Client: The target is phosphoribosyl-dephospho-CoA transferase (mdcG) from Bradyrhizobium diazoefficiens: MTSPCKHGDRPPGRHDLVFVSPAGWRAMLDARDDLAADSLLARWPKMRWPTIRRRALPHEATGVALGLPLPPSAGKKRVALLVEIDHVASVARPPSLQQARAYAPRNWWPTLDRLDGLALRHSVDARVYGSLAWQSLTGLDYVTGRSDLDVLFEFRSETDIDRFVADVAAIETSAPMRLDGELMSADGAAVNWREVHGGASELLVKSIERVVLLDRHQFISGATGS

The starting antibody Fv is: VH: QITLKESGPTLVKPTQTLTLTCTFSGFSLSTSLMGVSWIRQPPGKALEWLASIDWDDDKYYNPSLKSRLTVTKDTSKNQVVLTMTNMDPVDTATYYCARRHHWAFDYWGQGTLVTVSS VL: DIQMTQSPSSLSTSVGDRVTITCRASQDISSWLAWYQQKPGKAPKLLIYDASSLQSGVASRFSGSGSGTDFTFTISSLQPEDVATYFCQQYDSTPWTFGQGTKLEIK

This is the structural model for those sequences.
């Protein structure tokens, strides 16, 4: 079970794992027939697997918006959940590259090792999300032959972002999968690494609150200058 | 009305294998989030969880006893069976089966005292 | 294994008194905790689940509170039929473990 963030750690951001309390699961099971009726969905409350923090919809003004990403065998959908703040038992960061390694296809291992080494050299915290993350969290079959490796790169103010993304691109040239991923600032704003590497003048910046287009220099300067 | 009842031998010799059956009614182990557990209580001592079997056939064992325990179910007969090998006098206890629904043990059988002695 | 430590181990008090029993888990178990009542020669009976939720058919004088590692069980006004041993139990992780119990008697 992934440990919750301690006091003084970075506040919860996008992709954070949320563990629901017993009262939260009981309330959802009482309100949602689909959770109890489907043997796969019933495994979440049974196994107490985490959920994923997601952006709230306009009508979800109160509570914490969560999702259950289902495996490809279940149609590759994300079940939306909404829980009371009191029903959030703990919050944890996504799995590390090292935690996820054993659950990845063996031909992915050199790429994971190189990414881990790169992240260490640049003082970047690298985590997985998407199919590999959920395969490592549940043991269910999420990763397919078409799966991307989804990596969350949490960078610091001293990170040379342009050099970092150039090094990520170099690793991808010999990778057996597409590297997808996001660069995330300390305040939880994230951009796709390819947009940064490709020299896009505007970046699609995602946060828990909103998705906006920002000027490239505005994002990089604010994120590294803060 | 939900009931559970333990059945099996009340006297077992050391080294023998104990087999207990839990027969229940008023619920089905085919229902999601339903399970049956075995718990024992030595005279005057705390309860000790032994094993559980869930509606999806997942099985859980107390690690300290795992090599000695087997739990199985027959959903059509509303039965759960516990087998415990190599019985010892320290295993003398009242053995309960209990329904586990939404994690807590909400209904218990009356228990059966199993005495292990030569 | 998660150790559950109850206190006190026994207590004797009067009808109408408020009774408080505490339970401490050796690690954070969130709210995955139940309280049981056991009368001599009988099976345990579930009173409180999820640390604070009252089981159906249980008298409202029983209550529970707490989360994390420290939990409290309360009888607001003790009745003669409440003479029993009370146990906490965690269901956060296997092996699911019980406290040693608190024997409650009337003076």
């Amino acid at each position: 079970m992934t440990s919750p963030c301690k006091h003084g750690d970075r506040p919860p951001g996008r992709h954070d794992l949320v563990f629901v309390s017993p009262a939260g699961w009981r309330a959802m099971l009482d309100a949602r027939d689909d959770l109890a009726a489907d043997s796969l969905l019933a495994r979440w409350p049974k196994m107490r697997w985490p959920t994923i923090r997601r952006r709230a919809l306009p009508h979800e003004a109160t509570g914490v918006a969560l999702g259950l990403p289902l495996p490809p065998s279940a149609g590759k959908k994300r079940v939306a959940l909404l829980v009371e703040i009191d029903h959030v038992a703990s919050v944890a960061r996504p799995p590390s590259l090292q935690q996820a390694r054993a659950y990845a296809p063996r031909n992915w291992w050199p790429t994971l090792d190189r990414l881990d080494g790169l992240a260490l050299r640049h003082s970047v915290d690298a985590r997985v999300y998407g199919s590999l993350a959920w395969q490592s969290l549940t043991g269910l079959d999420y990763v397919t032959g078409r799966s991307d490796l989804d990596v969350l790169f949490e960078f610091r103010s001293e990170t040379d972002i342009d050099r970092f993304v150039a090094d990520v691109a170099a690793i991808e040239t010999s990778a057996p999968m597409r590297l997808d991923g996001e660069l995330m600032s300390a305040d939880g704003a994230a951009v796709n690494w390819r947009e940064v590497h490709g020299g896009a003048s505007e970046l699609l910046v995602k946060s828990i609150e909103r998705v906006v287009l920002l000027d490239r220099h505005q994002f990089i300067s604010g994120a590294t200058g803060s | 009305q939900i009931t559970l009842k333990e059945s099996g031998p009340t006297l077992v010799k050391p080294t023998q294998t104990l087999t207990l059956t839990c027969t229940f009614s008023g619920f089905s182990l085919s229902t999601s989030l339903m399970g049956v557990s075995w718990i024992r209580q030595p005279p005057g001592k705390a309860l000790e969880w032994l094993a559980s079997i869930d509606w999806d056939d997942d099985k859980y064992y107390n690690p300290s006893l795992k090599s000695r325990l087997t739990v199985t179910k027959d959903t059509s007969k509303n039965q759960v069976v516990l087998t415990m090998t190599n019985m010892d006098p320290v295993d003398t206890a009242t053995y309960y089966c209990a329904r586990r629904h939404h994690w807590a043990f909400d209904y218990w059988g009356q228990g059966t005292l199993v005495t292990v002695s030569s | 294994d998660i150790q559950m430590t109850q206190s006190p181990s026994s207590l004797s008090t009067s009808v109408g008194d408020r009774v408080t029993i505490t339970c401490r888990a050796s690690q954070d178990i969130s709210s995955w905790l139940a309280w049981y009542q056991q009368k001599p020669g009988k099976a345990p009976k579930l009173l409180i689940y999820d640390a604070s939720s009252l089981q159906s058919g249980v008298a409202s004088r029983f209550s529970g509170s707490g989360s994390g590692t420290d939990f409290t069980f309360t009888i607001s006004s003790l009745q003669p039929e409440d003479v029993a041993t009370y146990f906490c139990q965690q269901y956060d992780s296997t092996p699911w473990t019980f406290g040693q119990g608190t024997k409650l008697e009337i003076k």

Consultant: All the structures and binding changes we discuss are computed predictions, with no measurement to confirm them.

Client: Numbering each chain sequentially, what does VH His102 to Trp do?

Consultant: This CDR-H3 histidine rests against target Arg26 and Leu29, and hydrogen-bonds to Arg26 through both side chain and backbone. With Trp, predicted affinity is about unchanged, so His stays. The larger ring keeps the packing and backbone bond and reaches target Trp25, but neighboring VH Trp103 loses contact with target Trp25 and Arg26. Gains and losses may cancel.

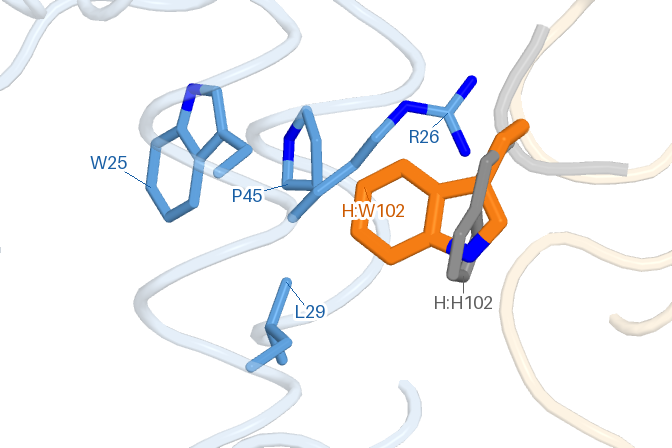
VH His102 to Trp, with the old side chain gray, the new one orange, and target Trp25, Arg26, Leu29 and Pro45 blue. Each close-up shows one of several predicted models, with close polar atoms joined by dashes; the text goes by what most predictions agree on, which may be fewer bonds.

Client: And VH His102 to Gly?

Consultant: That removes the ring lying against target Arg26 and Leu29. The calculation strongly disfavors it, and His is kept. No reliable bound structure emerges, but the position probably needs a substantial side chain, and glycine may also loosen the loop.

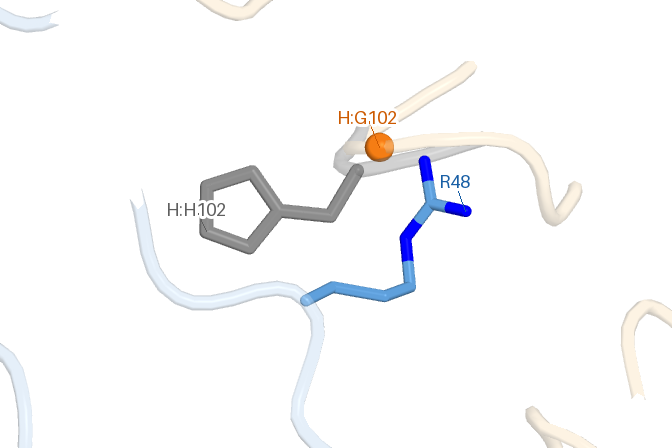
VH His102 to Gly, with the old binder overlaid on the new pose and target Arg48 drawn.

Client: What about VL Tyr91 to Trp?

Consultant: Tyr91, in CDR-L3, hydrogen-bonds through its backbone to target Arg48. The edit is predicted to weaken binding and is dropped. The variant's placement is too uncertain for contacts to explain why.

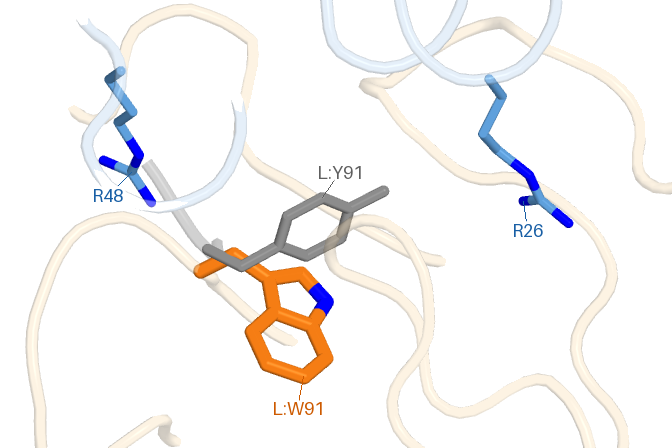
VL Tyr91 to Trp, with target Arg26 and Arg48.

Client: How does VH His102 to Tyr fare?

Consultant: We start again from the histidine on target Arg26 and Leu29. Predicted affinity rises, and this becomes the working design. Tyr keeps that packing and the backbone bond to Arg26, and adds a hydrogen bond to target Asp30. Since Trp brings no net gain, the advantage plausibly comes from a ring tipped with a hydroxyl that can reach Asp30.

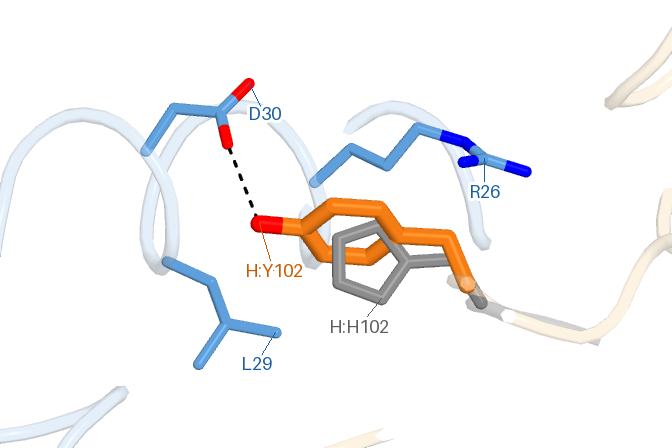
VH His102 to Tyr, with target Arg26, Leu29 and Asp30.

Client: Suppose we combine VH Trp55 to Tyr with VH Tyr60 to Asp.

Consultant: Both sit in CDR-H2. In the working design, Trp55 lies against target Ala42 and Lys46, while Tyr60 touches and hydrogen-bonds to that lysine. The calculation has no real preference, so neither edit is kept. Tyr55 only grazes target Ser39 and Ala42, and Asp60 has no lasting partner. These sparser contacts don't explain why the prediction holds level.

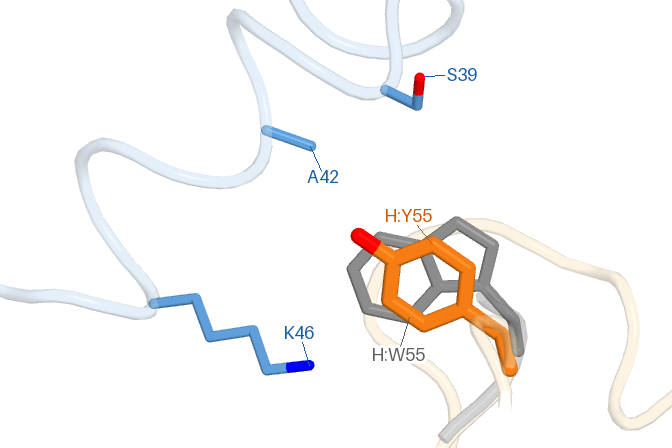
VH Trp55 to Tyr, with target Ser39, Ala42 and Lys46.

Client: What about VH Arg100 to Gln together with VL Ser31 to Val?

Consultant: Arg100, in CDR-H3, has no stable contact with the target, and Ser31, in CDR-L1, touches target Pro22. Predicted affinity falls sharply, and the pair is set aside. With no trustworthy bound structure and neither edit made alone, the loss can't be assigned to either.

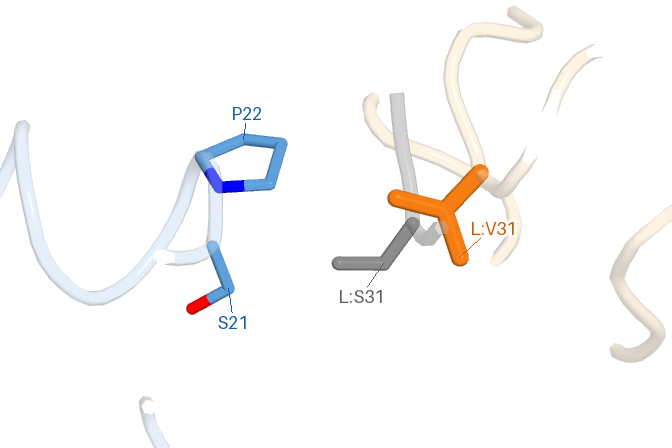
VL Ser31 to Val, with target Ser21 and Pro22.

Client: And VH Arg100 to Met, by itself?

Consultant: Replacing that same unengaged arginine leaves predicted binding much as it was, so Arg stays. Met finds no consistent partner either. Arginine itself seems dispensable, though that doesn't tell us whether Gln is tolerated.

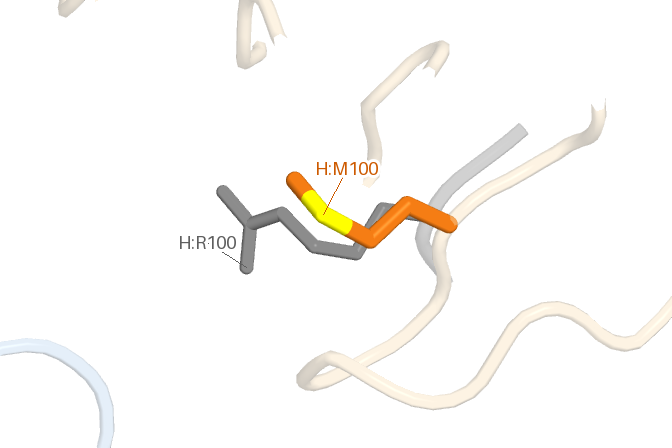
VH Arg100 to Met, with no target residue near enough to draw.

Client: What happens with VH Arg100 to Glu plus VH Ala104 to Asp?

Consultant: Neither original CDR-H3 residue steadily engages the target. The pair is favored by the calculation, and both join Tyr102 in the working design. Glu100 forms a salt bridge with target Lys46, and Asp104 with target Arg26. A more acidic loop probably suits this basic surface, although the variant doesn't separate the two contributions.

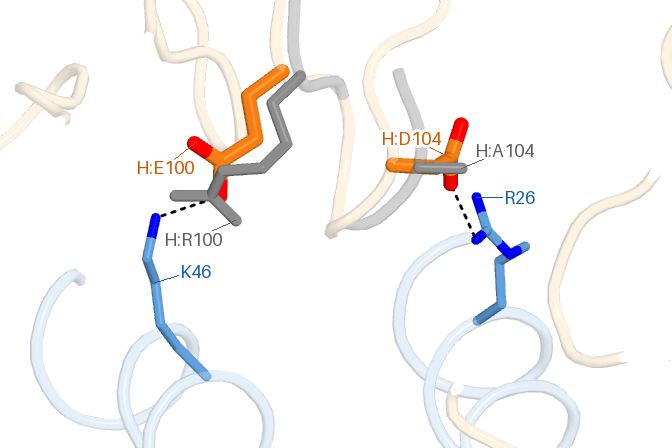
VH Arg100 to Glu and VH Ala104 to Asp, with target Arg26 and Lys46.

Client: In CDR-H1, what does VH Ser32 to Gln do?

Consultant: The serine hydrogen-bonds to the backbone of target Ala36. Predicted affinity holds roughly steady, and Ser is retained. Gln preserves that bond, adds one to the backbone of target Ala37 and touches target Ser39. Meanwhile VH Leu33 loses contact with target Leu29, which may offset the additions.

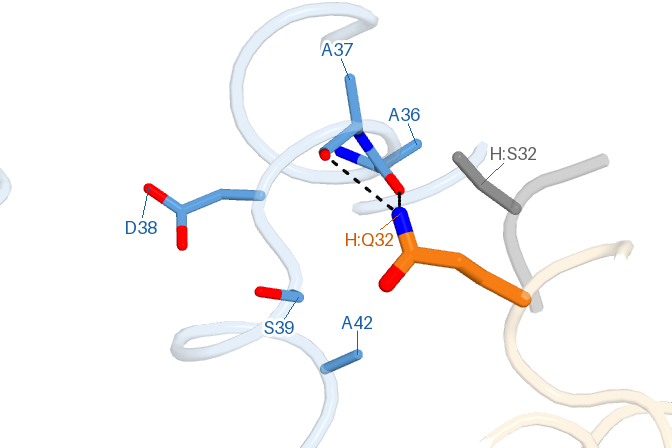
VH Ser32 to Gln, with target Ala36, Ala37, Asp38, Ser39 and Ala42.

Client: And VH Ser32 to Asp?

Consultant: This replaces the same partner of target Ala36. It is predicted to weaken binding greatly and is not kept. Asp makes no lasting contact, and VH Tyr102 loses its packing against target Arg26 and Leu29. Ser and Gln can donate a hydrogen bond to a backbone carbonyl, whereas charged Asp cannot, which may explain the difference.

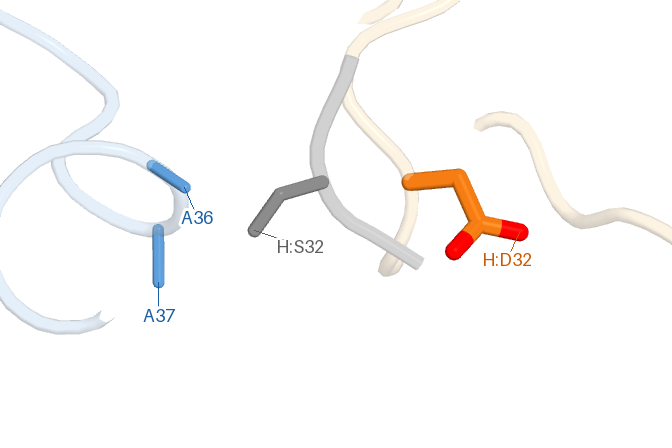
VH Ser32 to Asp, with target Ala36 and Ala37.

Client: How about VH Asp58 to Tyr?

Consultant: In the working design, this CDR-H2 aspartate only brushes target Arg43. Predicted affinity rises substantially, so Tyr58 is carried forward. Its ring settles against target Arg43 and Met47. Nearby, VH Asp54 gains a salt bridge to that arginine, and VH Trp55 now leans on it. The likely benefit is that a broad ring covers the arginine and methionine side chains as a short acid cannot, while neighboring acids satisfy the charge.

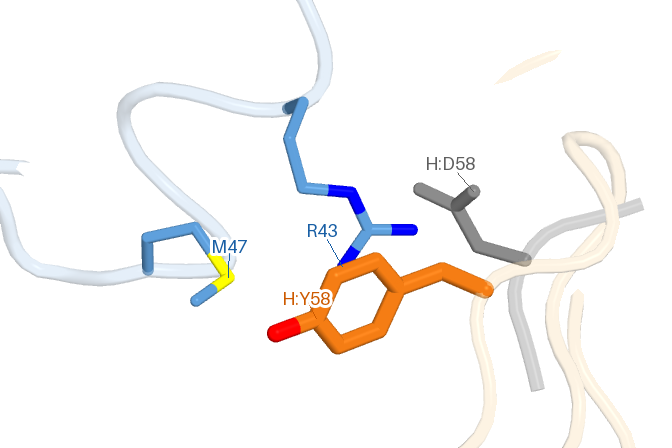
VH Asp58 to Tyr, with target Arg43 and Met47.

Client: What does VL Tyr91 to Trp do in this working design?

Consultant: Tyr91 still makes its backbone hydrogen bond to target Arg48. Here the calculation is essentially indifferent, and Tyr stays. Trp keeps the bond, as a backbone interaction allows. The same edit is disfavored in the starting design, so tolerance apparently depends on the surrounding interface.

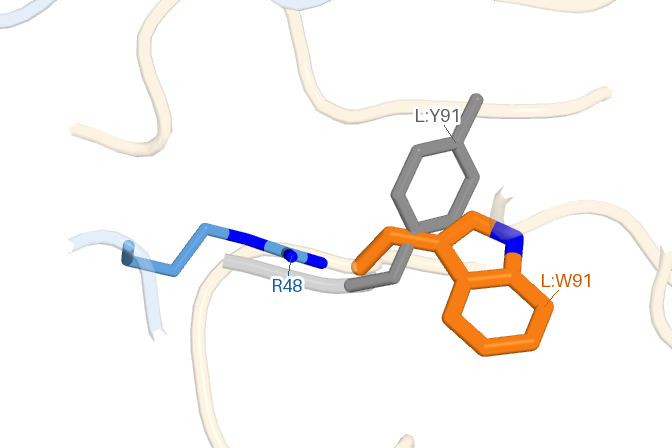
VL Tyr91 to Trp, with target Arg48.

Client: And VH Trp55 to Tyr on its own?

Consultant: Trp55 now lies across target Ala42, Arg43 and Lys46. Predicted binding hardly changes, so Trp remains. Tyr again just skims target Ser39 and Ala42. New contacts elsewhere, including a salt bridge from VL Asp28 to target Lys6, might compensate, or the tryptophan may matter less than its packing suggests.

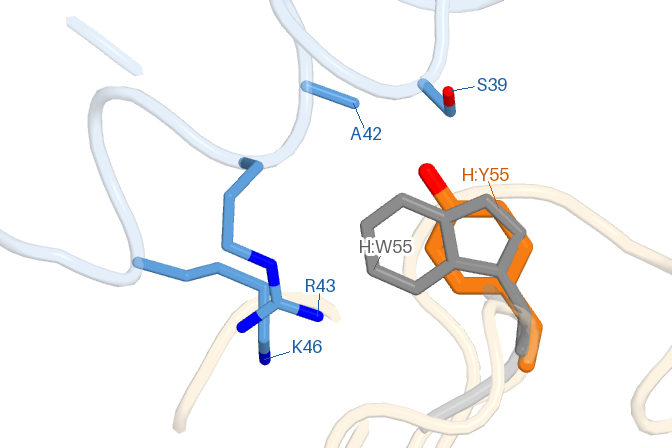
VH Trp55 to Tyr, with target Ser39, Ala42, Arg43 and Lys46.

Client: What about VH Asp104 to His?

Consultant: Asp104 forms a salt bridge with target Arg26. The variant comes out about level in predicted affinity, and Asp is kept. His has only a glancing contact with Arg26, so the bridge appears dispensable here. That hints that VH Glu100 matters more in the paired edit, though no variant adds it alone.

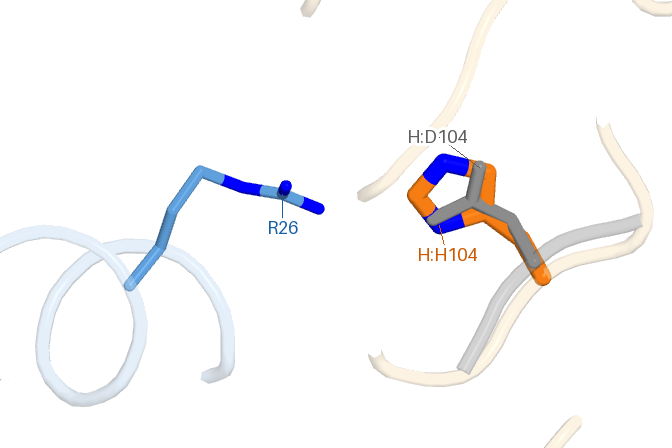
VH Asp104 to His, with target Arg26.

Client: Which design ranks highest overall?

Consultant: The one carrying VH Asp58 to Tyr, Arg100 to Glu, His102 to Tyr and Ala104 to Asp, with VL unchanged. It is strongly favored over the start, and its interface is modelled with confidence. Its sequence is: VH: QITLKESGPTLVKPTQTLTLTCTFSGFSLSTSLMGVSWIRQPPGKALEWLASIDWDDYKYYNPSLKSRLTVTKDTSKNQVVLTMTNMDPVDTATYYCAREHYWDFDYWGQGTLVTVSS VL: DIQMTQSPSSLSTSVGDRVTITCRASQDISSWLAWYQQKPGKAPKLLIYDASSLQSGVASRFSGSGSGTDFTFTISSLQPEDVATYFCQQYDSTPWTFGQGTKLEIK

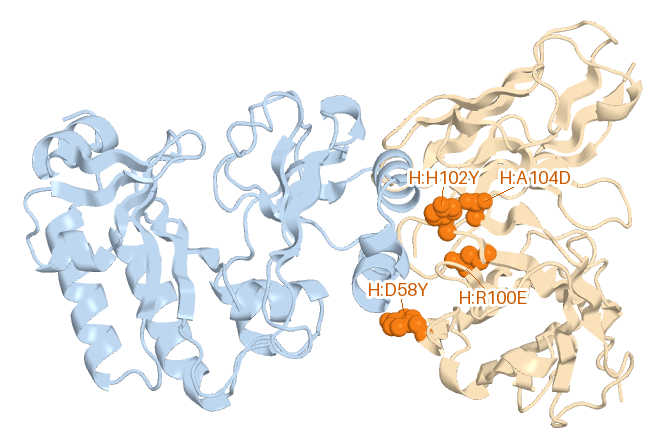
The whole final complex, with the target pale blue, the binder pale orange and side chains that differ from the start as orange spheres.

Client: So what does this target want from a binder?

Consultant: The predictions favor aromatic packing and well-placed acids against a largely helical, basic surface. The clearest single gains are tyrosines: VH Tyr58 against target Arg43 and Met47, and VH Tyr102 against target Arg26 and Leu29, reaching Asp30. VH Glu100 and Asp104 are favored as a pair, facing target Lys46 and Arg26, though position 104 also accepts His. VH position 32 appears to need a hydrogen-bond donor, such as Ser or Gln.

Other support is seen in the model but untested by edits. VH Asp54, VH Asp56 and VL Asp50 pair with the target's basic residues, while VH Leu33, VH Trp103 and VL Trp32 supply nonpolar packing.

The predictions argue against Gly at VH 102, Asp at VH 32, and Gln at VH 100 combined with Val at VL 31. Extra bulk from Trp at VH 102 or VL 91 brings no predicted gain. Even beside a target arginine, as at VH 58, they can favor a well-packed ring over a poorly engaged acid.